# Nanobody design against a Cimicomorpha PBP/GOBP protein

The target is a putative PBP/GOBP family protein from Cimicomorpha.

Target sequence: MAHFKKVICTLTVLFLALVSGYKEELRATMKSCKNGQDVTDAEIEEFMKPLIPKTDEEKCLMACVFKAFNVIDNGHYDPKIALAVASDLMKNEPEKLQKIKNIIDHCGDDVPRKMDNECELASEIMQCVVKYEREVGIA

Starting nanobody, numbered sequentially along the chain: EVQLVESGGGLVQAGGSLRLSCAASGSIPSNNIMGWYRQAPGKQRVVVASILTNGNSSYSNSVKGRFTISRDNAKNTVYLQMNSLKPEDTAVYYCWLMLTLVTRYWGQGTQVTVSS

Predicted complex (target, then binder):
Amino acid sequence: MAHFKKVICTLTVLFLALVSGYKEELRATMKSCKNGQDVTDAEIEEFMKPLIPKTDEEKCLMACVFKAFNVIDNGHYDPKIALAVASDLMKNEPEKLQKIKNIIDHCGDDVPRKMDNECELASEIMQCVVKYEREVGIA
Amino acid sequence: EVQLVESGGGLVQAGGSLRLSCAASGSIPSNNIMGWYRQAPGKQRVVVASILTNGNSSYSNSVKGRFTISRDNAKNTVYLQMNSLKPEDTAVYYCWLMLTLVTRYWGQGTQVTVSS
Repeated sequence: MAHFKKVICTLTVLFLALVSGYKEELRATMKSCKNGQDVTDAEIEEFMKPLIPKTDEEKCLMACVFKAFNVIDNGHYDPKIALAVASDLMKNEPEKLQKIKNIIDHCGDDVPRKMDNECELASEIMQCVVKYEREVGIA
Repeated sequence: EVQLVESGGGLVQAGGSLRLSCAASGSIPSNNIMGWYRQAPGKQRVVVASILTNGNSSYSNSVKGRFTISRDNAKNTVYLQMNSLKPEDTAVYYCWLMLTLVTRYWGQGTQVTVSS
């Protein structure tokens, strides 16, 4: 339990620092995905954590954001777009970028090629990311 | 490889209306996010409204109920209908298009001036 939480917290802190420059764009996208409902800073921080969504609402919010950024399209996960985003966010941290690239490449192989339920596809992507985050030790 | 062309700004009295338009051209995926930022004199640029390809939209609290964002997907064009304008709405308005979290385009901006 404590080891698992430390690994997740380390990646979460790094990810939050890297995406802070895009916070308002992410807020606007999440608001639109929630049909105009307000999005708090706490919700943005929770969304940016590499966590597996638990409820159908959380899965579908994540899927909506992934679709809006073209990470998911028509039931298909696009790891090339995920890599392009990670490359820009981590352009000044090449060692960490290589570790993230390995996770994205692996999950491009492991995530189902096609899923009609895009909410479940978003959950499958995050399950894979969390699984391999431990193997490459980002932190 | 993506270009944004804005129009519709100008001078209007308080209580009036303006309609901004922005047409995007180039290599644009079918899914994208369009929207408007504004920058008032001496202030930071802030998001005014955004709209997904499916029409779901959001607004800043300062414009909710007065401004309406809409889009024409066939033309890759976004609109901002601005009603009940206030002097506080005076700013340069920027159209933006977002393809991914990190792939963004925006135009040169159009001035909106609301006189009292």

All structures and outcomes here are computed rather than measured, with each effect judged by comparing predicted interfaces.

## CDR2 and CDR3

The L52V+R104G variant's predicted grip on the target is far looser than before. In the starting binder, L52 in CDR2 rests against the target's S32 and C33, while R104 in CDR3 lies along target Y22 and E25 and forms a salt bridge with E25. Valine shortens the first side chain, and glycine removes the second along with its charge. No reliable pose emerges, and either swap could be responsible.

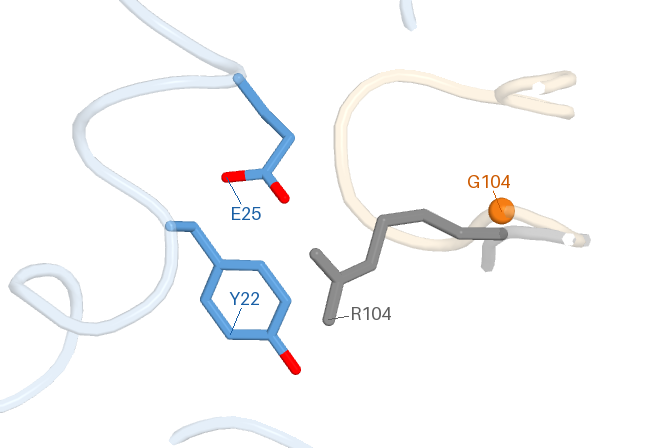
R104G near target Y22 and E25, with the variant laid onto the earlier pose, the old side chain gray, the new one orange and target residues blue. Dashes in these pictures mark polar contacts in a single prediction; some don't hold up in repeat predictions, and the text doesn't count them.

Introduced into the starting binder, T100S+R104T is a large predicted setback for binding. T100 in CDR3 only grazes target F69, I81 and V85, whereas threonine at 104 lacks the length and charge to replace arginine's salt bridge. The complex again cannot be placed with confidence. Suspicion falls on position 104, though neither swap is isolated.

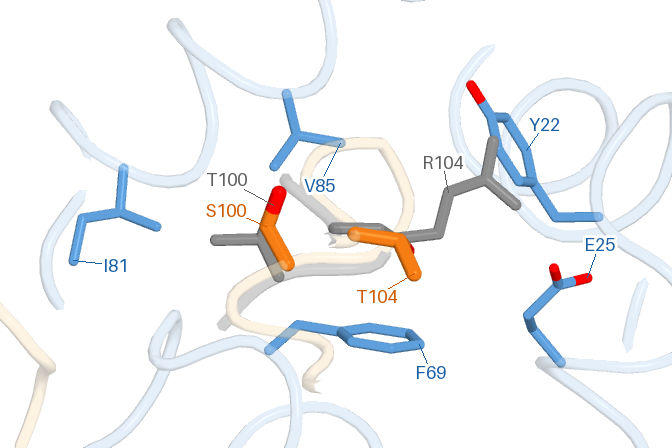
R104T and T100S with target Y22, E25, F69, I81 and V85.

S58A+L99V: a better binder, as modelled. In CDR2, alanine gives up serine's hydrogen bonds to target S32 and the A28 backbone, but still sits against K31 and S32. In CDR3, position 99 keeps its backbone hydrogen bond to target N70. These contacts do not explain the gain. Both swaps are carried forward in the best design so far.

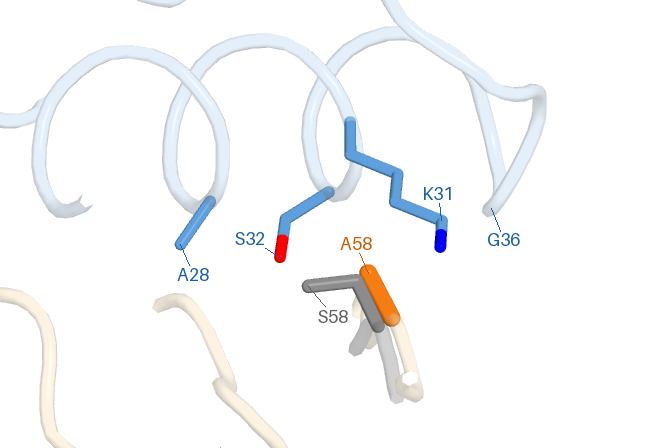
S58A with target A28, K31, S32 and G36.

S50R+L101F renders the binder less potent at binding the target, by prediction. In CDR2, arginine trades serine's hydrogen bonds to target S32 and the A28 backbone for a salt bridge with E25 and contact with A28. In CDR3, phenylalanine keeps leucine's contacts with target Y22 and F69, leaves V85, and reaches E25, L26 and L89.

Elsewhere, binder N56 and S57 gain contacts around target C33 and N35, while binder I33, V47 and A58 lose their hold on T29, E24 and S32, respectively. The two larger side chains may be shifting the binder's seating, and the pair is dropped.

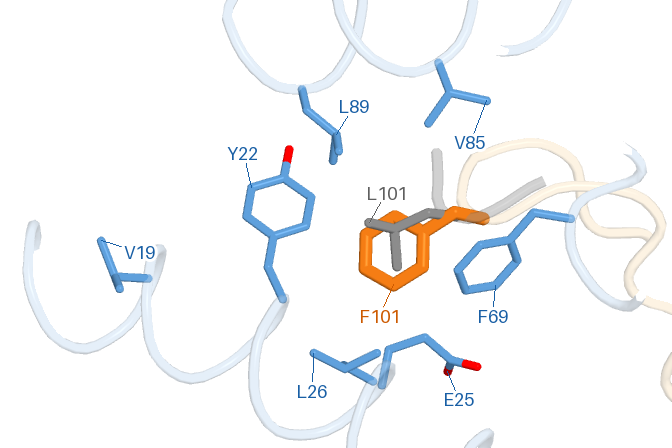
L101F with target V19, Y22, E25, L26, F69, V85 and L89.

## CDR1 and the middle of CDR3

The N31Y variant is predicted to grip the target more tightly than before. In CDR1, asparagine hydrogen-bonds to target N70 and D73. Tyrosine gives up those side-chain bonds, keeps the backbone bond to N70, and settles against K67 and A68. Binder P29 also comes to touch N70.

An aromatic ring can cover alanine's methyl group and lysine's hydrocarbon stem, which is plausibly worth more than polar bonds that compete with water. N31Y joins the best design so far.

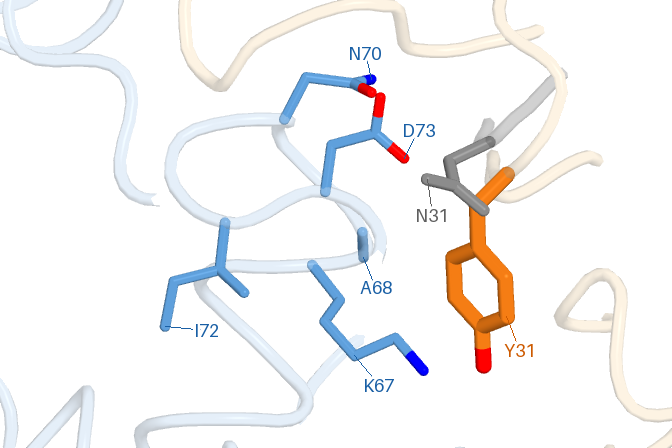
N31Y with target K67, A68, N70, I72 and D73.

In this binder, V102T is a neutral change for predicted binding. The CDR3 valine nestles among target Y22, V85, D88 and L89. Threonine has much the same shape, with a hydroxyl replacing one methyl. It loses V85 and adds a hydrogen bond to D88, apparently an even trade, so valine stays.

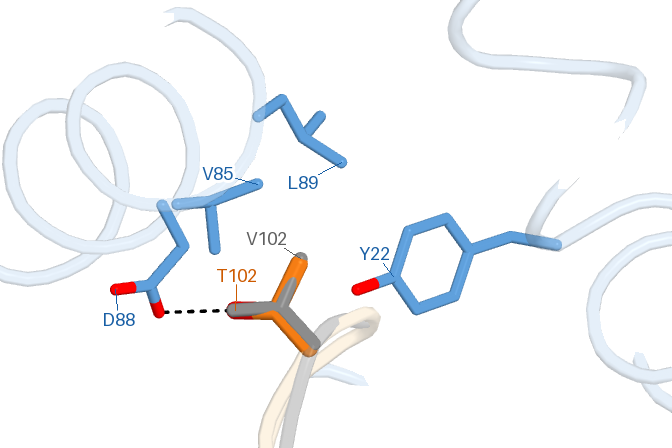
V102T with target Y22, V85, D88 and L89.

I33L+V102T: essentially no change in computed binding. In CDR1, leucine touches target T29 just as isoleucine does, and T102 again exchanges V85 for a bond to D88. Binder N56 and S57 gain contacts with the target's N35–G36 loop, while framework residues Y37 and V47 lose theirs with target E25 and E24. These shifts may offset each other, and the pair is set aside.

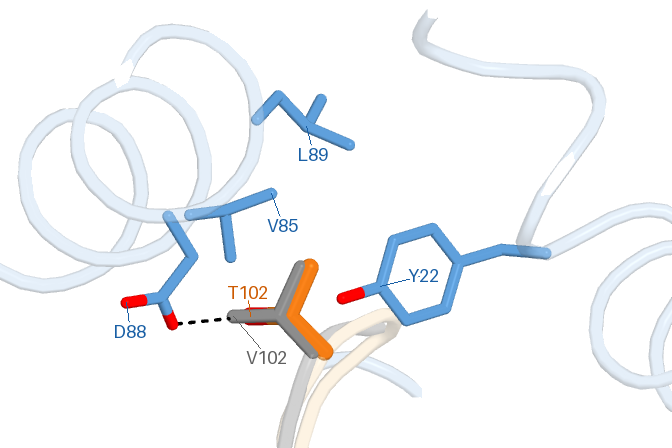
V102T with target Y22, V85, D88 and L89.

V99L is predicted to leave the binder neither more nor less potent. Restoring the original leucine preserves the backbone hydrogen bond to target N70, and binder I33 picks up a contact with target A68. Because position 99 engages through its main chain, the choice between these side chains probably matters little. V99 remains.

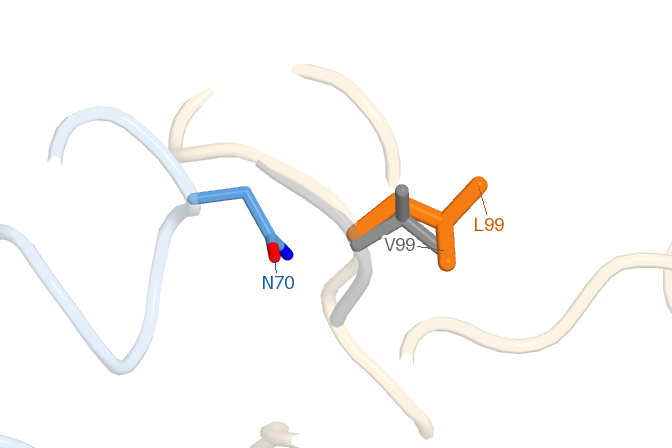
V99L with target N70.

## Contacts with the target's Y22–C33 stretch

The L52T+R104A variant's modelled grip is far looser than before. Threonine puts a smaller, more polar group where leucine meets target S32 and C33. Alanine removes the arginine that lies along target Y22, pairs with E25 and, in the best design so far, also hydrogen-bonds to the G21 backbone. With no trustworthy pose and both positions changed, the loss cannot be divided between them.

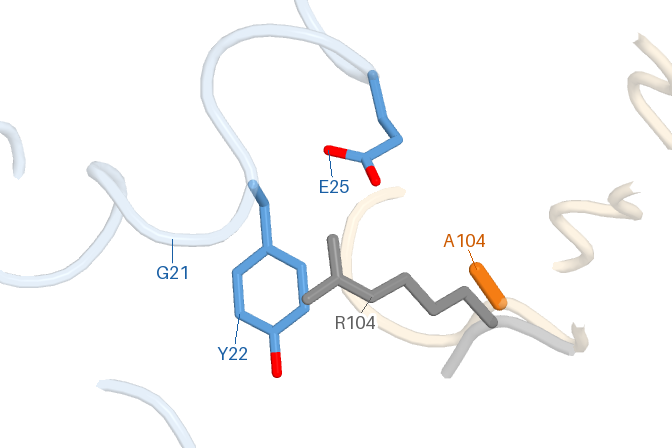
R104A near target G21, Y22 and E25, with the variant laid onto the earlier pose.

Introduced alone, L52F is a large setback for predicted binding. Phenylalanine is hydrophobic like leucine, but bulkier and more rigid, and the variant yields no dependable pose. The spot beside target S32 and C33 probably demands a particular shape. That would also fit the valine and threonine variants, although both had swaps at 104 too. L52 stays.

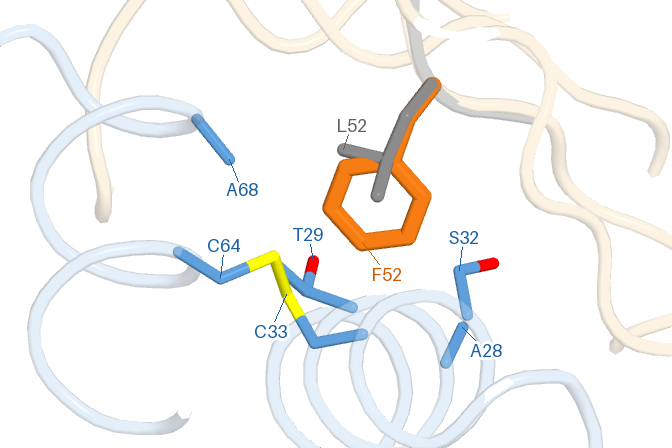
L52F near target A28, T29, S32, C33, C64 and A68, with the variant laid onto the earlier pose.

M98Q+V102T: a better binder in the prediction. In CDR3, glutamine lies against target E25 and F69 as methionine does, while T102 again leaves V85 and bonds to D88. The backbones of binder S50 and S57 gain hydrogen bonds to target S32 and G36. On the other hand, binder Y37 and V47 lose contact with E25 and E24, and binder K64 approaches the like-charged target K31.

Since V102T alone is neutral, the gain probably needs Q98, whose polar amide may suit the neighborhood of E25. Whether it also needs T102 is untested. Both enter the best design so far.

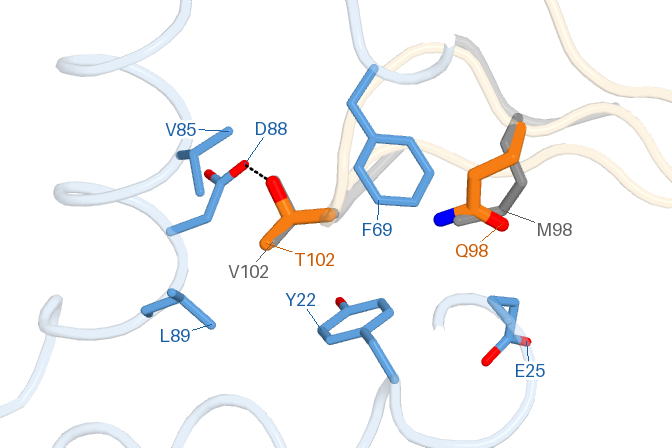
V102T and M98Q with target Y22, E25, F69, V85, D88 and L89.

## CDR2's far strand and the base of CDR3

A58S makes the binder neither more nor less potent, according to the prediction. Serine keeps alanine's contact with target K31 and restores a hydrogen bond to S32, which may only repay the cost of taking the hydroxyl out of water. Both halves of S58A+L99V have now been reversed without clear effect, albeit in later designs, so neither can claim that gain alone. A58 is retained.

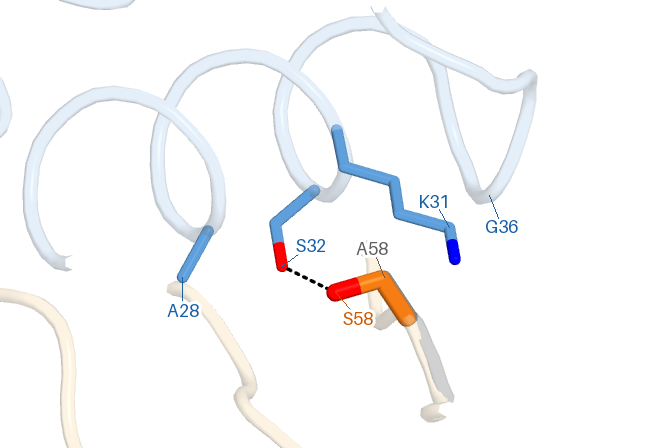
A58S with target A28, K31, S32 and G36.

The Y59S variant's expected grip is no tighter or looser than before. This CDR2 position hydrogen-bonds to target K31 through its backbone, which serine does as well as tyrosine, so the ring seems dispensable here. Binder Y37 regains its bond to target E25 and binder S57 adds one to N35, without clear benefit. Y59 stays.

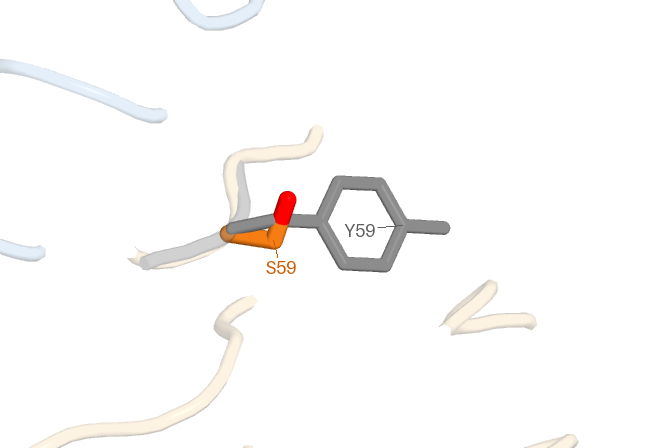
Y59S, with no target residue close enough to be drawn.

Brought into this binder, A58S+R104K is neutral for computed binding. S58 again bonds to target S32. Lysine loses arginine's contacts with target Y22 and the G21 backbone, but keeps the salt bridge to E25. Set beside the glycine, threonine and alanine variants, this suggests that a long, positive side chain is what matters at 104. The pair is not adopted.

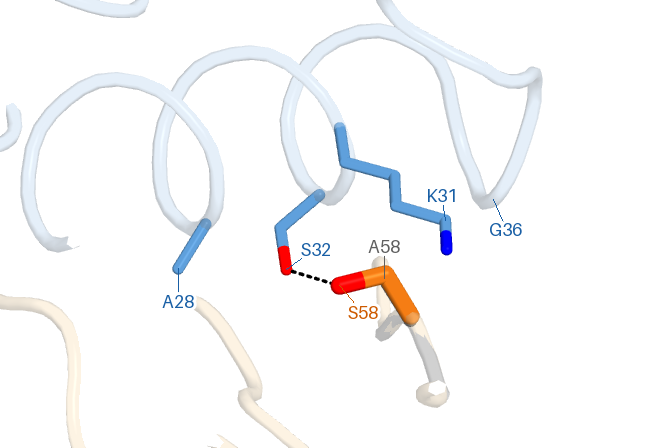
A58S with target A28, K31, S32 and G36.

## CDR1 and the tip of CDR3

Y31H+T100I: a worse binder, as computed. Histidine keeps the contact with target K67 and the backbone bond to N70, but leaves A68 and hydrogen-bonds to D73. Isoleucine at 100 adds target V85 to threonine's contact with I81. Binder Y37 regains E25, while binder P29 loses N70 and the S50 and S57 backbones lose their bonds to S32 and G36.

Histidine's resemblance to the original asparagine, favoring D73 over A68, may explain the decline, but T100I could contribute. Neither is kept.

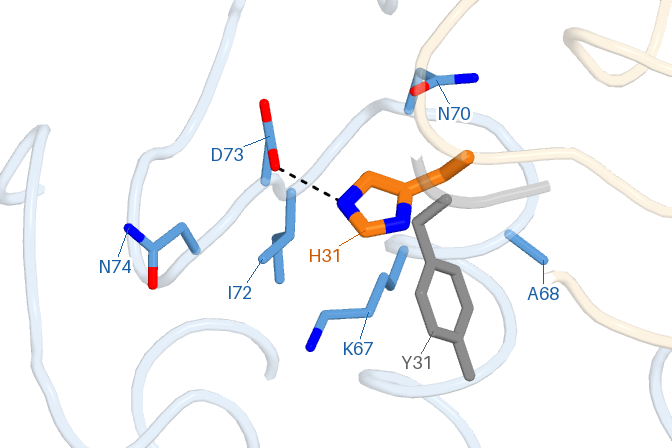
Y31H with target K67, A68, N70, I72, D73 and N74.

L101Y leaves the binder's predicted potency about the same. Tyrosine keeps leucine's contacts with target Y22, F69 and V85, and exchanges V19 for L89. The backbone of binder T102 gains a hydrogen bond to Y22, and binder K64 moves away from target K31. This hydrophobic patch appears to accept a ring, so size at 101 alone is unlikely to explain the S50R+L101F result. L101 remains.

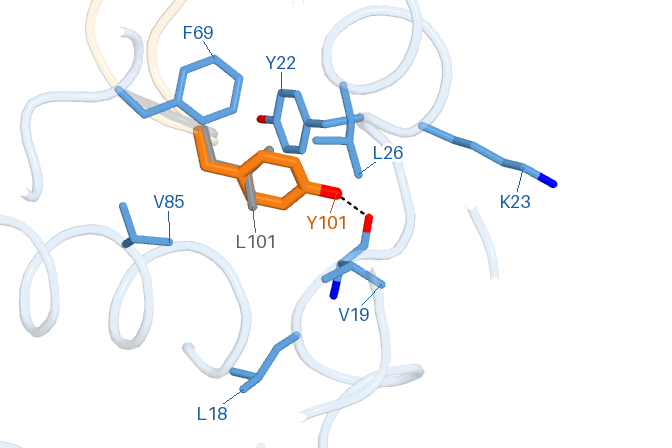
L101Y with target L18, V19, Y22, K23, L26, F69 and V85.

## What this target wants

The best design overall carries N31Y+S58A+M98Q+L99V+V102T. Its interface is modelled with confidence, and it is predicted to bind far better than the starting nanobody.

Final sequence: EVQLVESGGGLVQAGGSLRLSCAASGSIPSYNIMGWYRQAPGKQRVVVASILTNGNSAYSNSVKGRFTISRDNAKNTVYLQMNSLKPEDTAVYYCWLQVTLTTRYWGQGTQVTVSS

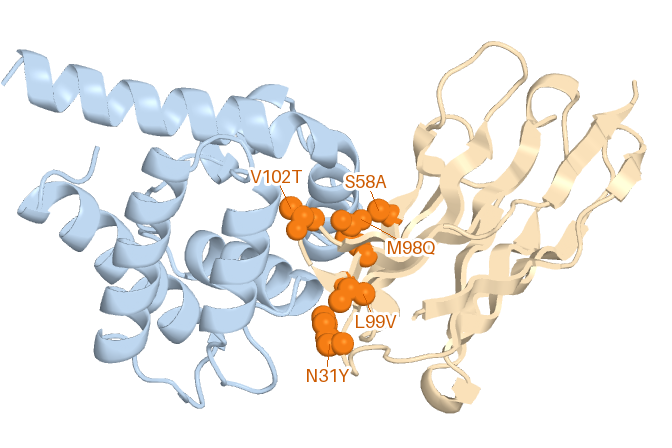
The whole final complex, with the target pale blue, the binder pale orange and side chains that differ from the start as orange spheres.

The predictions favor leucine at binder position 52, against target S32 and C33, and arginine or lysine at 104, paired with target E25. At 31 they favor tyrosine, lying over target K67 and A68. In CDR3, glutamine at 98 beside E25 and F69 does well together with threonine at 102 beside D88, and either leucine or tyrosine at 101 covers target Y22, F69 and V85.

Binder positions 59 and 99 contribute backbone bonds to target K31 and N70 and tolerate the side chains tried. Position 58 accepts alanine or serine.

The clearest thing to avoid is phenylalanine at 52. The predictions also disfavor short, uncharged residues at 104, valine or threonine at 52, and the pairs S50R+L101F and Y31H+T100I, though all of that evidence comes from double swaps. An added hydrogen bond or salt bridge does not by itself promise better predicted binding here, so weigh each against the contacts it displaces.